The target is a WGR domain-containing protein, or possibly one domain of it: METESGKTYYYELSDEKSNKFWQIIVSGNSFTTTYCRIGTDGRSTTKDWKDNAEAIKKADSQIKSKEKKGYILKKVD

The starting design is an 83-residue minibinder: SREYRRLRRTVRYLRRRVERAIRRGASERALIRLIRIVDREIDVVIAANVSGDDKYDDLIDDLWDLLDDLYYRIKKLRRARNQ

Computed backbone of the complex, before any changes:
């Protein structure tokens, strides 16, 4: 599925040891990712790309990587 | 790149150090010190990833997994003290 600009895709990794989330939003030519242990302040990073299409392509790549690691989509806003 | 390989070696070292500490029954205070070290390394890897390269993101994930292991071990130590 291709990521839609302007929507936050929120993923959780939760098991016996892990209780954390990762989320991504594409805005214009950039995406912003946030890593967080649930219950704490997160850390956000914004990366700029050539254009919106490339930002979406790169966001899709990161989402696939997180899914391989066991992160599960919980919410799309 | 040379910077990526250096950071990868640091993450491998921290993984071994965390694993050893847990195996040897390190104190809560020692585990908290390791949490601070791993937490700082997350910021270092984030700052180094100026190009948005996926391989740096993998290192960040590995460091978050180490934090999970450390916090989980502290949770177990605290529960054992309260029994």
């Amino acid at each position: 599925m291709e990521t839609e600009s302007g929507k936050t895709y929120y993923y959780e990794l939760s098991d016996e040891k892990s209780n954390k989330f990762w989320q991504i939003i594409v805005s214009g030519n950039s995406f912003t990712t946030t890593y967080c242990r649930i219950g704490t302040d997160g850390r956000s990073t914004t990366k700029d790309w050539k254009d919106n299409a490339e930002a979406i392509k790169k966001a899709d790549s990161q989402i696939k990587s997180k899914e391989k690691k066991g992160y599960i989509l919980k919410k799309v806003d | 790149s040379r910077e990526y390989r250096r950071l990868r070696r640091t993450v491998r070292y921290l993984r071994r150090r965390v694993e050893r500490a847990i195996r040897r029954g390190a104190s809560e205070r020692a585990l908290i010190r390791l949490i601070r070290i791993v937490d700082r390394e997350i910021d270092v890897v984030i700052a180094a990833n100026v190009s948005g390269d996926d391989k740096y993101d993998d290192l960040i994930d590995d460091l978050w997994d180490l934090l999970d292991d450390l916090y989980y071990r502290i949770k177990k130590l605290r529960r054992a003290r309260n029994q």

The site is rich in positive charge. Target strands present Lys20, Arg37, Arg43 and Lys47 alongside Tyr35 and Thr45, a helix adds Lys66 and Lys69, and a loop supplies Glu16, Lys17 and Ser18. The binder meets this surface with its second helix, its aspartate-rich third helix and the loop between them. All structures and binding changes described here come from computer predictions, and none has been measured.

The first mutant is p.Ile46Glu, in the binder's second helix, where isoleucine only grazes target Arg43 and Thr45. Predicted binding is essentially unchanged. Glutamate forms a hydrogen bond to Thr45, but the gain may be offset by the cost of drawing a charged group out of water. The starting sequence remains the working design.

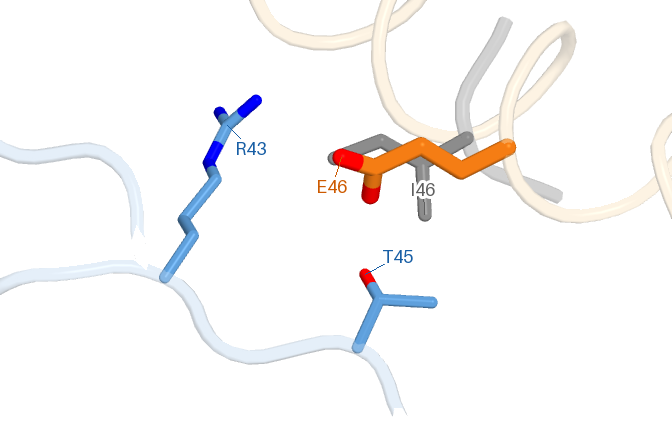
The p.Ile46Glu site near target Arg43 and Thr45, with the old side chain in gray, the new one in orange and target residues in blue. These views use one predicted model apiece and draw its polar contacts as dashes; a bond that most other predictions lack is treated as absent in the text.

One helical turn earlier, p.Ile42Arg replaces another isoleucine that lies at the edge of target Arg43. This mutant underperforms in silico and is dropped. The new arginine puts its positive charge close to that of Arg43, and repulsion probably outweighs the packing that binder Trp64 gains against target Lys20.

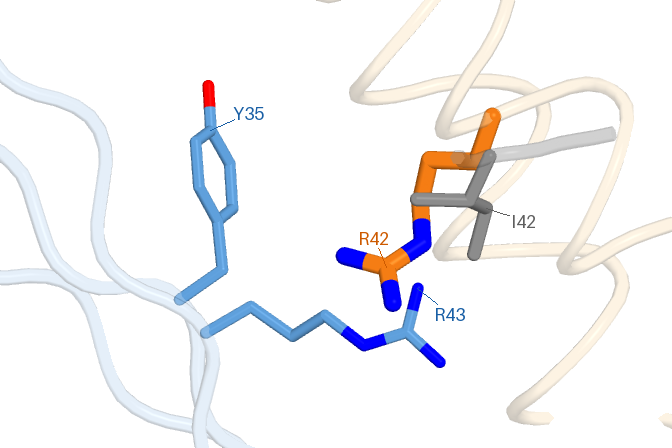
Replacement p.Ile42Arg, shown with target Tyr35 and Arg43.

In the third helix, p.Tyr71Val removes a ring that rests against target Arg37. Predicted binding is reduced, so tyrosine stays. Valine makes no lasting contact with the target, although binder Ile46 now packs against target Arg43. An aromatic face suits the flat, charged end of an arginine, and valine is probably too short to substitute.

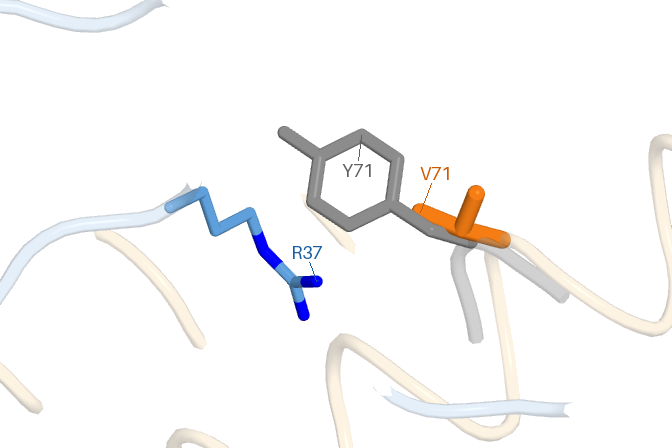
Replacement p.Tyr71Val beside target Arg37.

The same helix carries p.Asp65Leu, at an aspartate that forms a salt bridge with target Lys20. Here predicted binding is sharply reduced, and the mutant is discarded. The complex cannot be modelled with confidence, so its contacts are unknown. A plausible explanation is that leucine deprives the lysine of its partner and places a nonpolar group in charged surroundings.

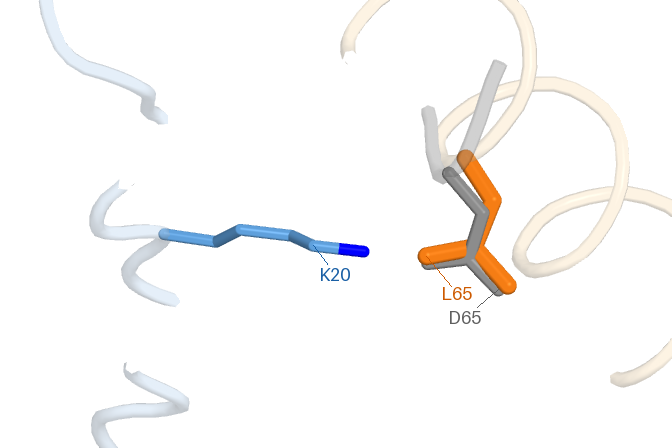
Replacement p.Asp65Leu beside target Lys20.

The replacement p.Lys55Asn lies in the binder's loop, where the lysine has no consistent target contact. The mutant outperforms the working design in silico and takes its place. Asparagine has no consistent contact either, but other binder residues shift: Ile46 packs against target Arg43, Asn49 gains hydrogen bonds with target Thr45 and Lys47, and Asp61 lets go of target Tyr35. The effect seems indirect, perhaps arising from a change in loop shape or from less positive charge near a basic surface.

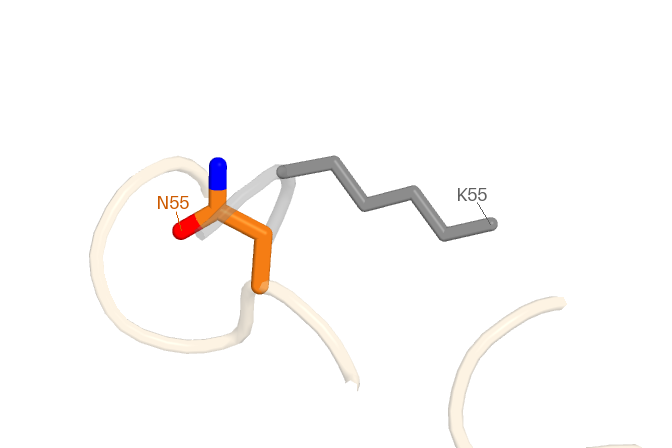
Replacement p.Lys55Asn, with no target residue near enough to be drawn.

With Asn55 in place, p.Ile42Leu alters an isoleucine that now packs against target Arg43. There is little change in predicted binding, and isoleucine is kept. Leucine makes the same contact, while binder Trp64 loses its own with Arg43. Taken with the arginine mutant, this suggests that the position is more sensitive to charge than to side-chain branching.

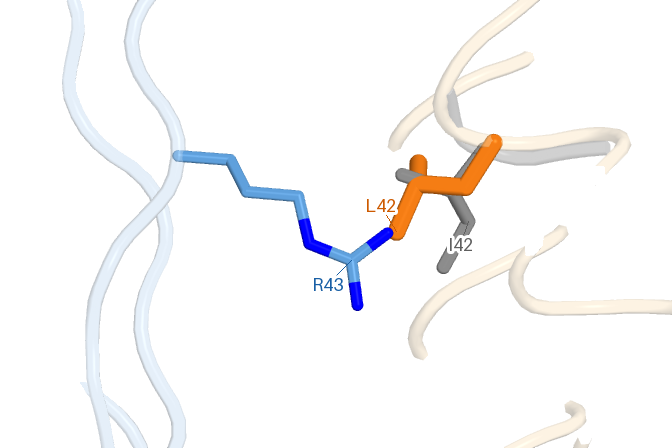
Replacement p.Ile42Leu beside target Arg43.

Back in the loop, p.Val50Ile enlarges a residue that brushes target Thr46, Lys47 and Asp48. Predicted binding stays about level, so valine remains. Isoleucine touches the same residues just as lightly, and its extra carbon apparently finds nothing to fill.

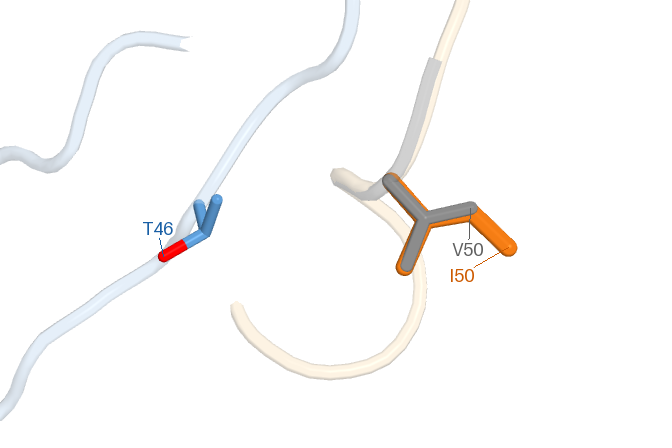
Replacement p.Val50Ile beside target Thr46.

Next, p.Ile46Leu reshapes a second-helix side chain that packs against target Arg43. Predicted binding is improved, and Leu46 joins Asn55 in the working design. Leucine packs against target Tyr35 and Thr45 as well as Arg43, and makes a backbone hydrogen bond with Thr45. Binder Asn49 also settles against Thr45, while binder Asp57 gains packing with Tyr35 and a salt bridge to target Lys69. Leucine branches farther from the backbone than isoleucine, which may let it fit the strand surface more closely in this particular design.

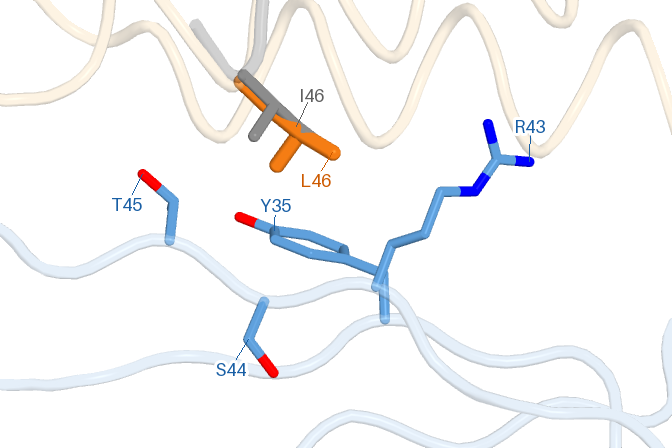
Replacement p.Ile46Leu, shown with target Tyr35, Arg43, Ser44 and Thr45.

The replacement p.Leu46Ala trims that leucine, with its contacts to target Tyr35, Arg43 and Thr45, to a methyl group. The mutant underperforms in silico, and leucine is retained. Alanine scarcely reaches Thr45, and backbone hydrogen bonds disappear between binder Asp39 and target Arg43 and between binder Asn49 and Thr45. The position seems to need enough bulk to span the gap and steady its neighbors.

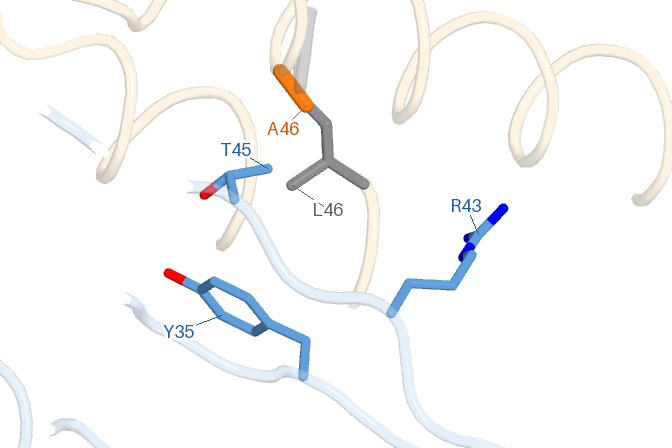
Replacement p.Leu46Ala, shown with target Tyr35, Arg43 and Thr45.

In the third helix, p.Leu67Phe introduces a ring where leucine makes only glancing contact with target Arg43. The result is a large reduction in predicted binding, and the mutant is set aside. Phenylalanine packs against target Arg37, but binder Trp64 loses its hold on that residue. Binder Ile42 also parts from Arg43, and binder Asp54 from target Lys47. The ring probably crowds an occupied space, making its own contact at the expense of others.

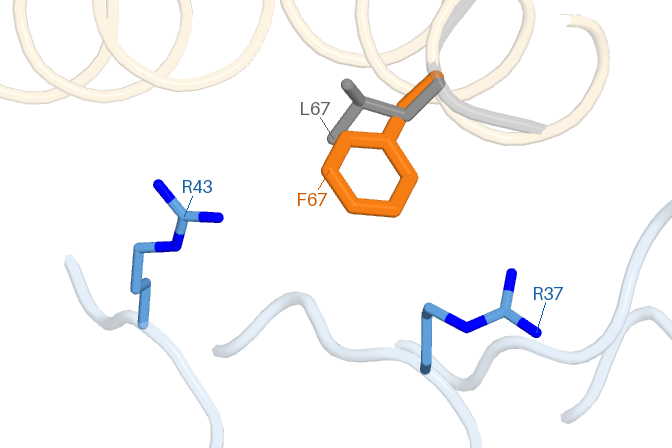
Replacement p.Leu67Phe, shown with target Arg37 and Arg43.

Near the start of that helix, p.Asp57Trp replaces an aspartate that hydrogen-bonds to target Tyr35, packs against Tyr35 and Gln62, and forms salt bridges with Lys66 and Lys69. This mutant underperforms by a wide margin in silico, so aspartate stays. Tryptophan spreads across target Phe31, Tyr35, Thr45, Lys47 and Gln62, and binder Asp54 and Asp61 gain hydrogen bonds. However, the position's salt bridges vanish, as do the backbone hydrogen bonds linking binder Leu46 and Asn49 to Thr45. Broad packing appears to be a poor exchange for a compact, well-matched charge.

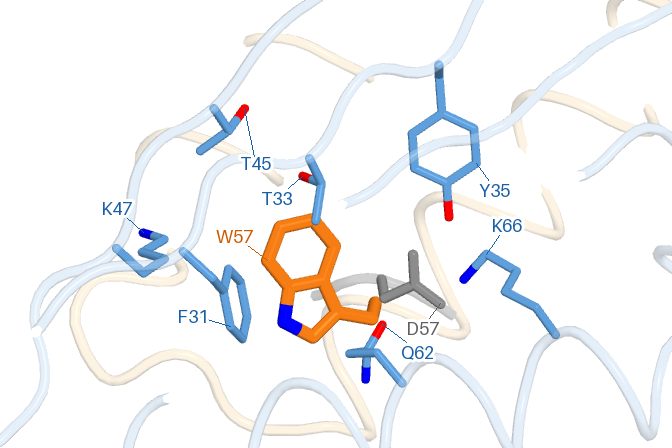
Replacement p.Asp57Trp among target Phe31, Thr33, Tyr35, Thr45, Lys47, Gln62 and Lys66.

In the second helix, p.Asp39Glu lengthens an acidic residue that engages target Arg43 through a salt bridge and a backbone hydrogen bond. Predicted binding hardly moves, and the replacement is not adopted. Glutamate makes only slight contact with Arg43, and binder Ile42, Leu46 and Asn49 each lose some packing. The original salt bridge may therefore contribute little, perhaps because binder Asp43 also pairs with this arginine in the starting structure.

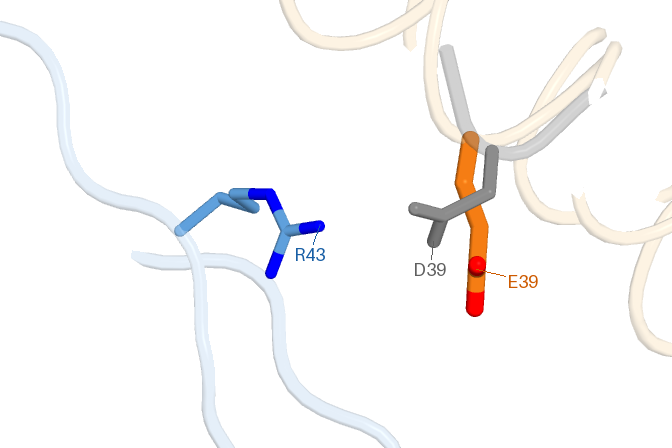
Replacement p.Asp39Glu beside target Arg43.

With p.Asp39Tyr, the same aspartate and its polar links to target Arg43 give way to an aromatic residue. Predicted binding is improved, and the working design now carries Tyr39, Leu46 and Asn55. Tyrosine packs against Arg43. Farther away, binder Asp61 recovers its hydrogen bond and packing with target Tyr35, and binder Asp65 gains a salt bridge to target Lys69. In exchange, binder Ile42 leaves Arg43, and binder Leu46 loses its contact with Tyr35 and its backbone hydrogen bond with target Thr45. A ring may suit this side of the arginine better than either acid, though the shifts elsewhere could share the credit.

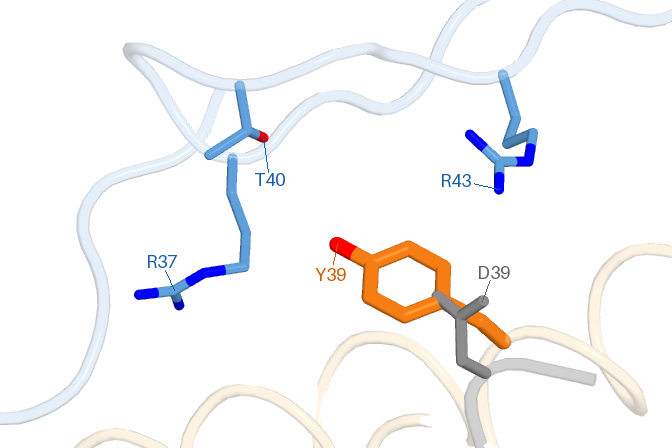
Replacement p.Asp39Tyr, shown with target Arg37, Thr40 and Arg43.

The reversion p.Leu46Ile acts on a leucine that now packs against target Arg43 and Thr45. Predicted binding is much the same, and leucine remains. Isoleucine packs only against Arg43, while binder Ile42 gains contact with Arg43 and binder Asn49 with Thr45. Leucine's earlier advantage seems to depend on context, since some of the contacts it brought are already gone once Tyr39 is present.

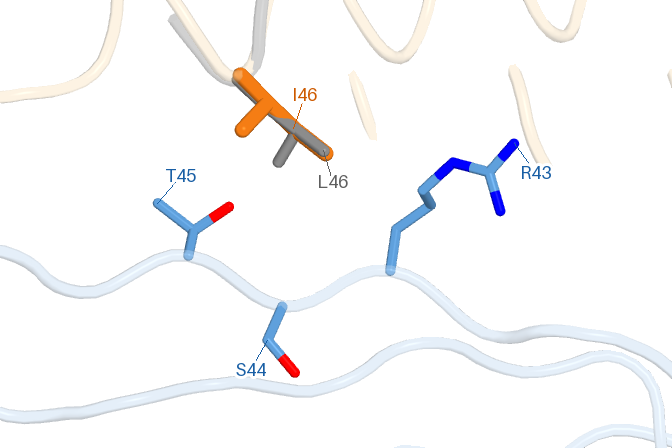
Replacement p.Leu46Ile, shown with target Arg43, Ser44 and Thr45.

Also in the second helix, p.Arg40Asp reverses the charge of a residue with no regular target contact. It leaves predicted binding effectively unchanged and is not carried forward. Aspartate is equally detached, and binder Asp61 loses its hydrogen bond to target Tyr35. Simply making the binder more negative does not appear to be enough, even against this basic site.

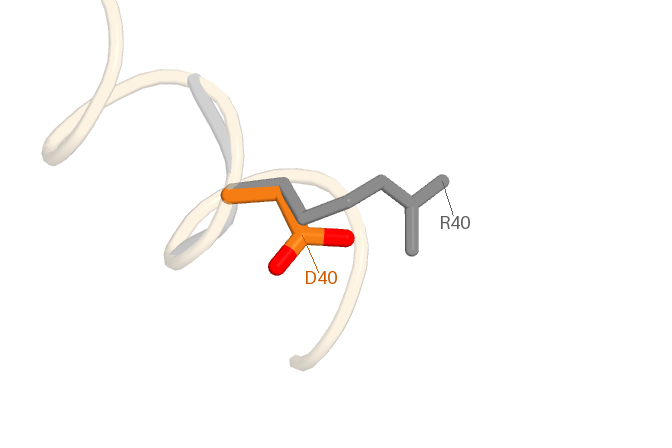
Replacement p.Arg40Asp, with no target residue close enough to be drawn.

In the loop, p.Asn49Phe replaces an asparagine that makes a backbone hydrogen bond with target Thr45 and a hydrogen bond to target Lys47. The mutant performs about as well as the working design in silico, so asparagine is kept. Phenylalanine packs against target Phe31 and Lys47 and makes a backbone hydrogen bond with the latter. Meanwhile, binder Val50 and Asp54 lose backbone hydrogen bonds with target Asp48 and Lys47, respectively. New packing and lost loop bonds probably cancel out.

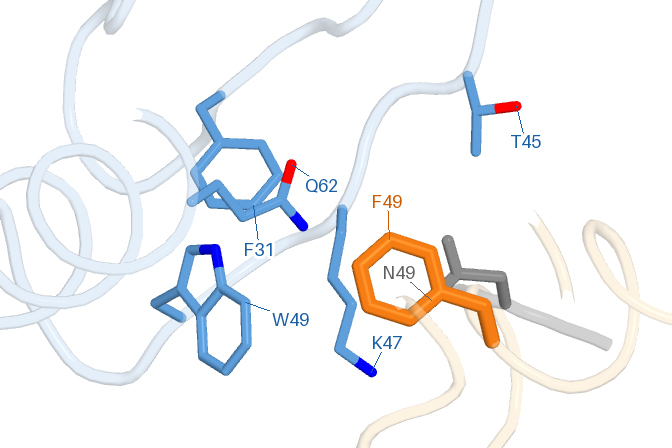
Replacement p.Asn49Phe among target Phe31, Thr45, Lys47, Trp49 and Gln62.

The replacement p.Ile60Gln puts a polar side chain in the third helix, where isoleucine lies against target Tyr35. No clear change in predicted binding follows, and isoleucine stays. Glutamine also packs against Tyr35, presumably through its methylene groups, which may be all this position requires. Nearby, binder Asp57 gains hydrogen bonds with target Tyr35 and Gln62 but loses its salt bridge to target Lys66.

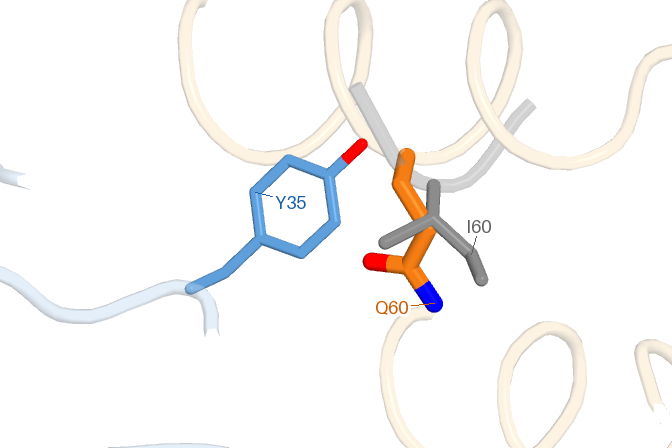
Replacement p.Ile60Gln beside target Tyr35.

At the beginning of the third helix, p.Tyr56Arg changes a tyrosine that only skims target Lys47. Predicted binding is reduced, and the mutant is rejected. Arginine forms a hydrogen bond to target Thr45, but binder Asn49 and Gly52 lose hydrogen bonds with Lys47, and binder Val50 loses its backbone pairing with target Asp48. Positive charge near the lysine, or the loss of a supporting ring, may unsettle the loop.

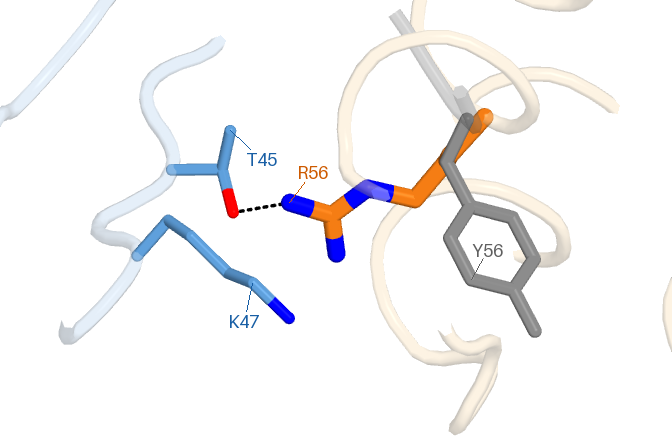
Replacement p.Tyr56Arg, shown with target Thr45 and Lys47.

The best design overall is p.Asp39Tyr + p.Ile46Leu + p.Lys55Asn, which far outperforms the starting design in silico and has a confidently predicted interface: SREYRRLRRTVRYLRRRVERAIRRGASERALIRLIRIVYREIDVVLAANVSGDDNYDDLIDDLWDLLDDLYYRIKKLRRARNQ

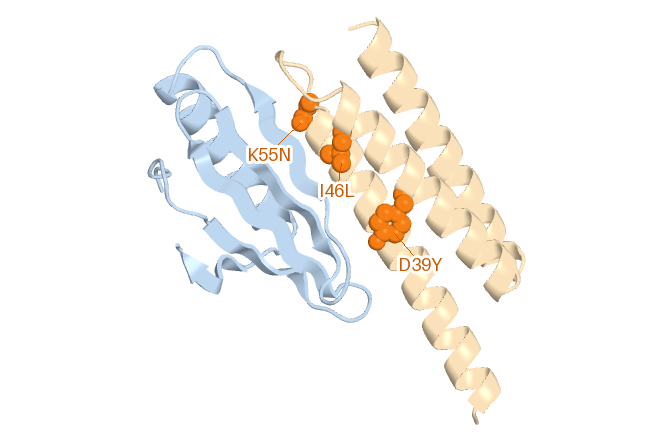
The whole final complex, with the target in pale blue, the binder in pale orange and side chains that differ from the start as orange spheres.

Against this target, the predictions favor an acidic third helix whose charges meet specific partners. Binder Asp57 pairs with target Lys66 and hydrogen-bonds to Tyr35, while binder Asp65 pairs with target Lys20 and Lys69. A bulky, uncharged replacement at either position greatly weakens predicted binding. Binder Asp61, Asp68 and Asp69 extend this network in the model, although their individual importance is untested.

The predictions also favor aromatic rings against the target's arginines, with binder Tyr39 on Arg43 and binder Tyr71 on Arg37. Binder Trp64, also untested, packs against both. Binder position 46 does well with leucine or, alongside Tyr39, isoleucine, and position 60 accepts isoleucine or glutamine against target Tyr35. In the binder's loop, asparagine is preferred to lysine at position 55, and the hydrogen bonds with target Thr45, Lys47 and Asp48 appear worth preserving.

The changes to avoid, according to the predictions, are arginine at binder positions 42 and 56, shrinking position 46 to alanine or 71 to valine, and crowding position 67 with phenylalanine. A new contact seems to help only when it costs the surrounding interface less than it adds.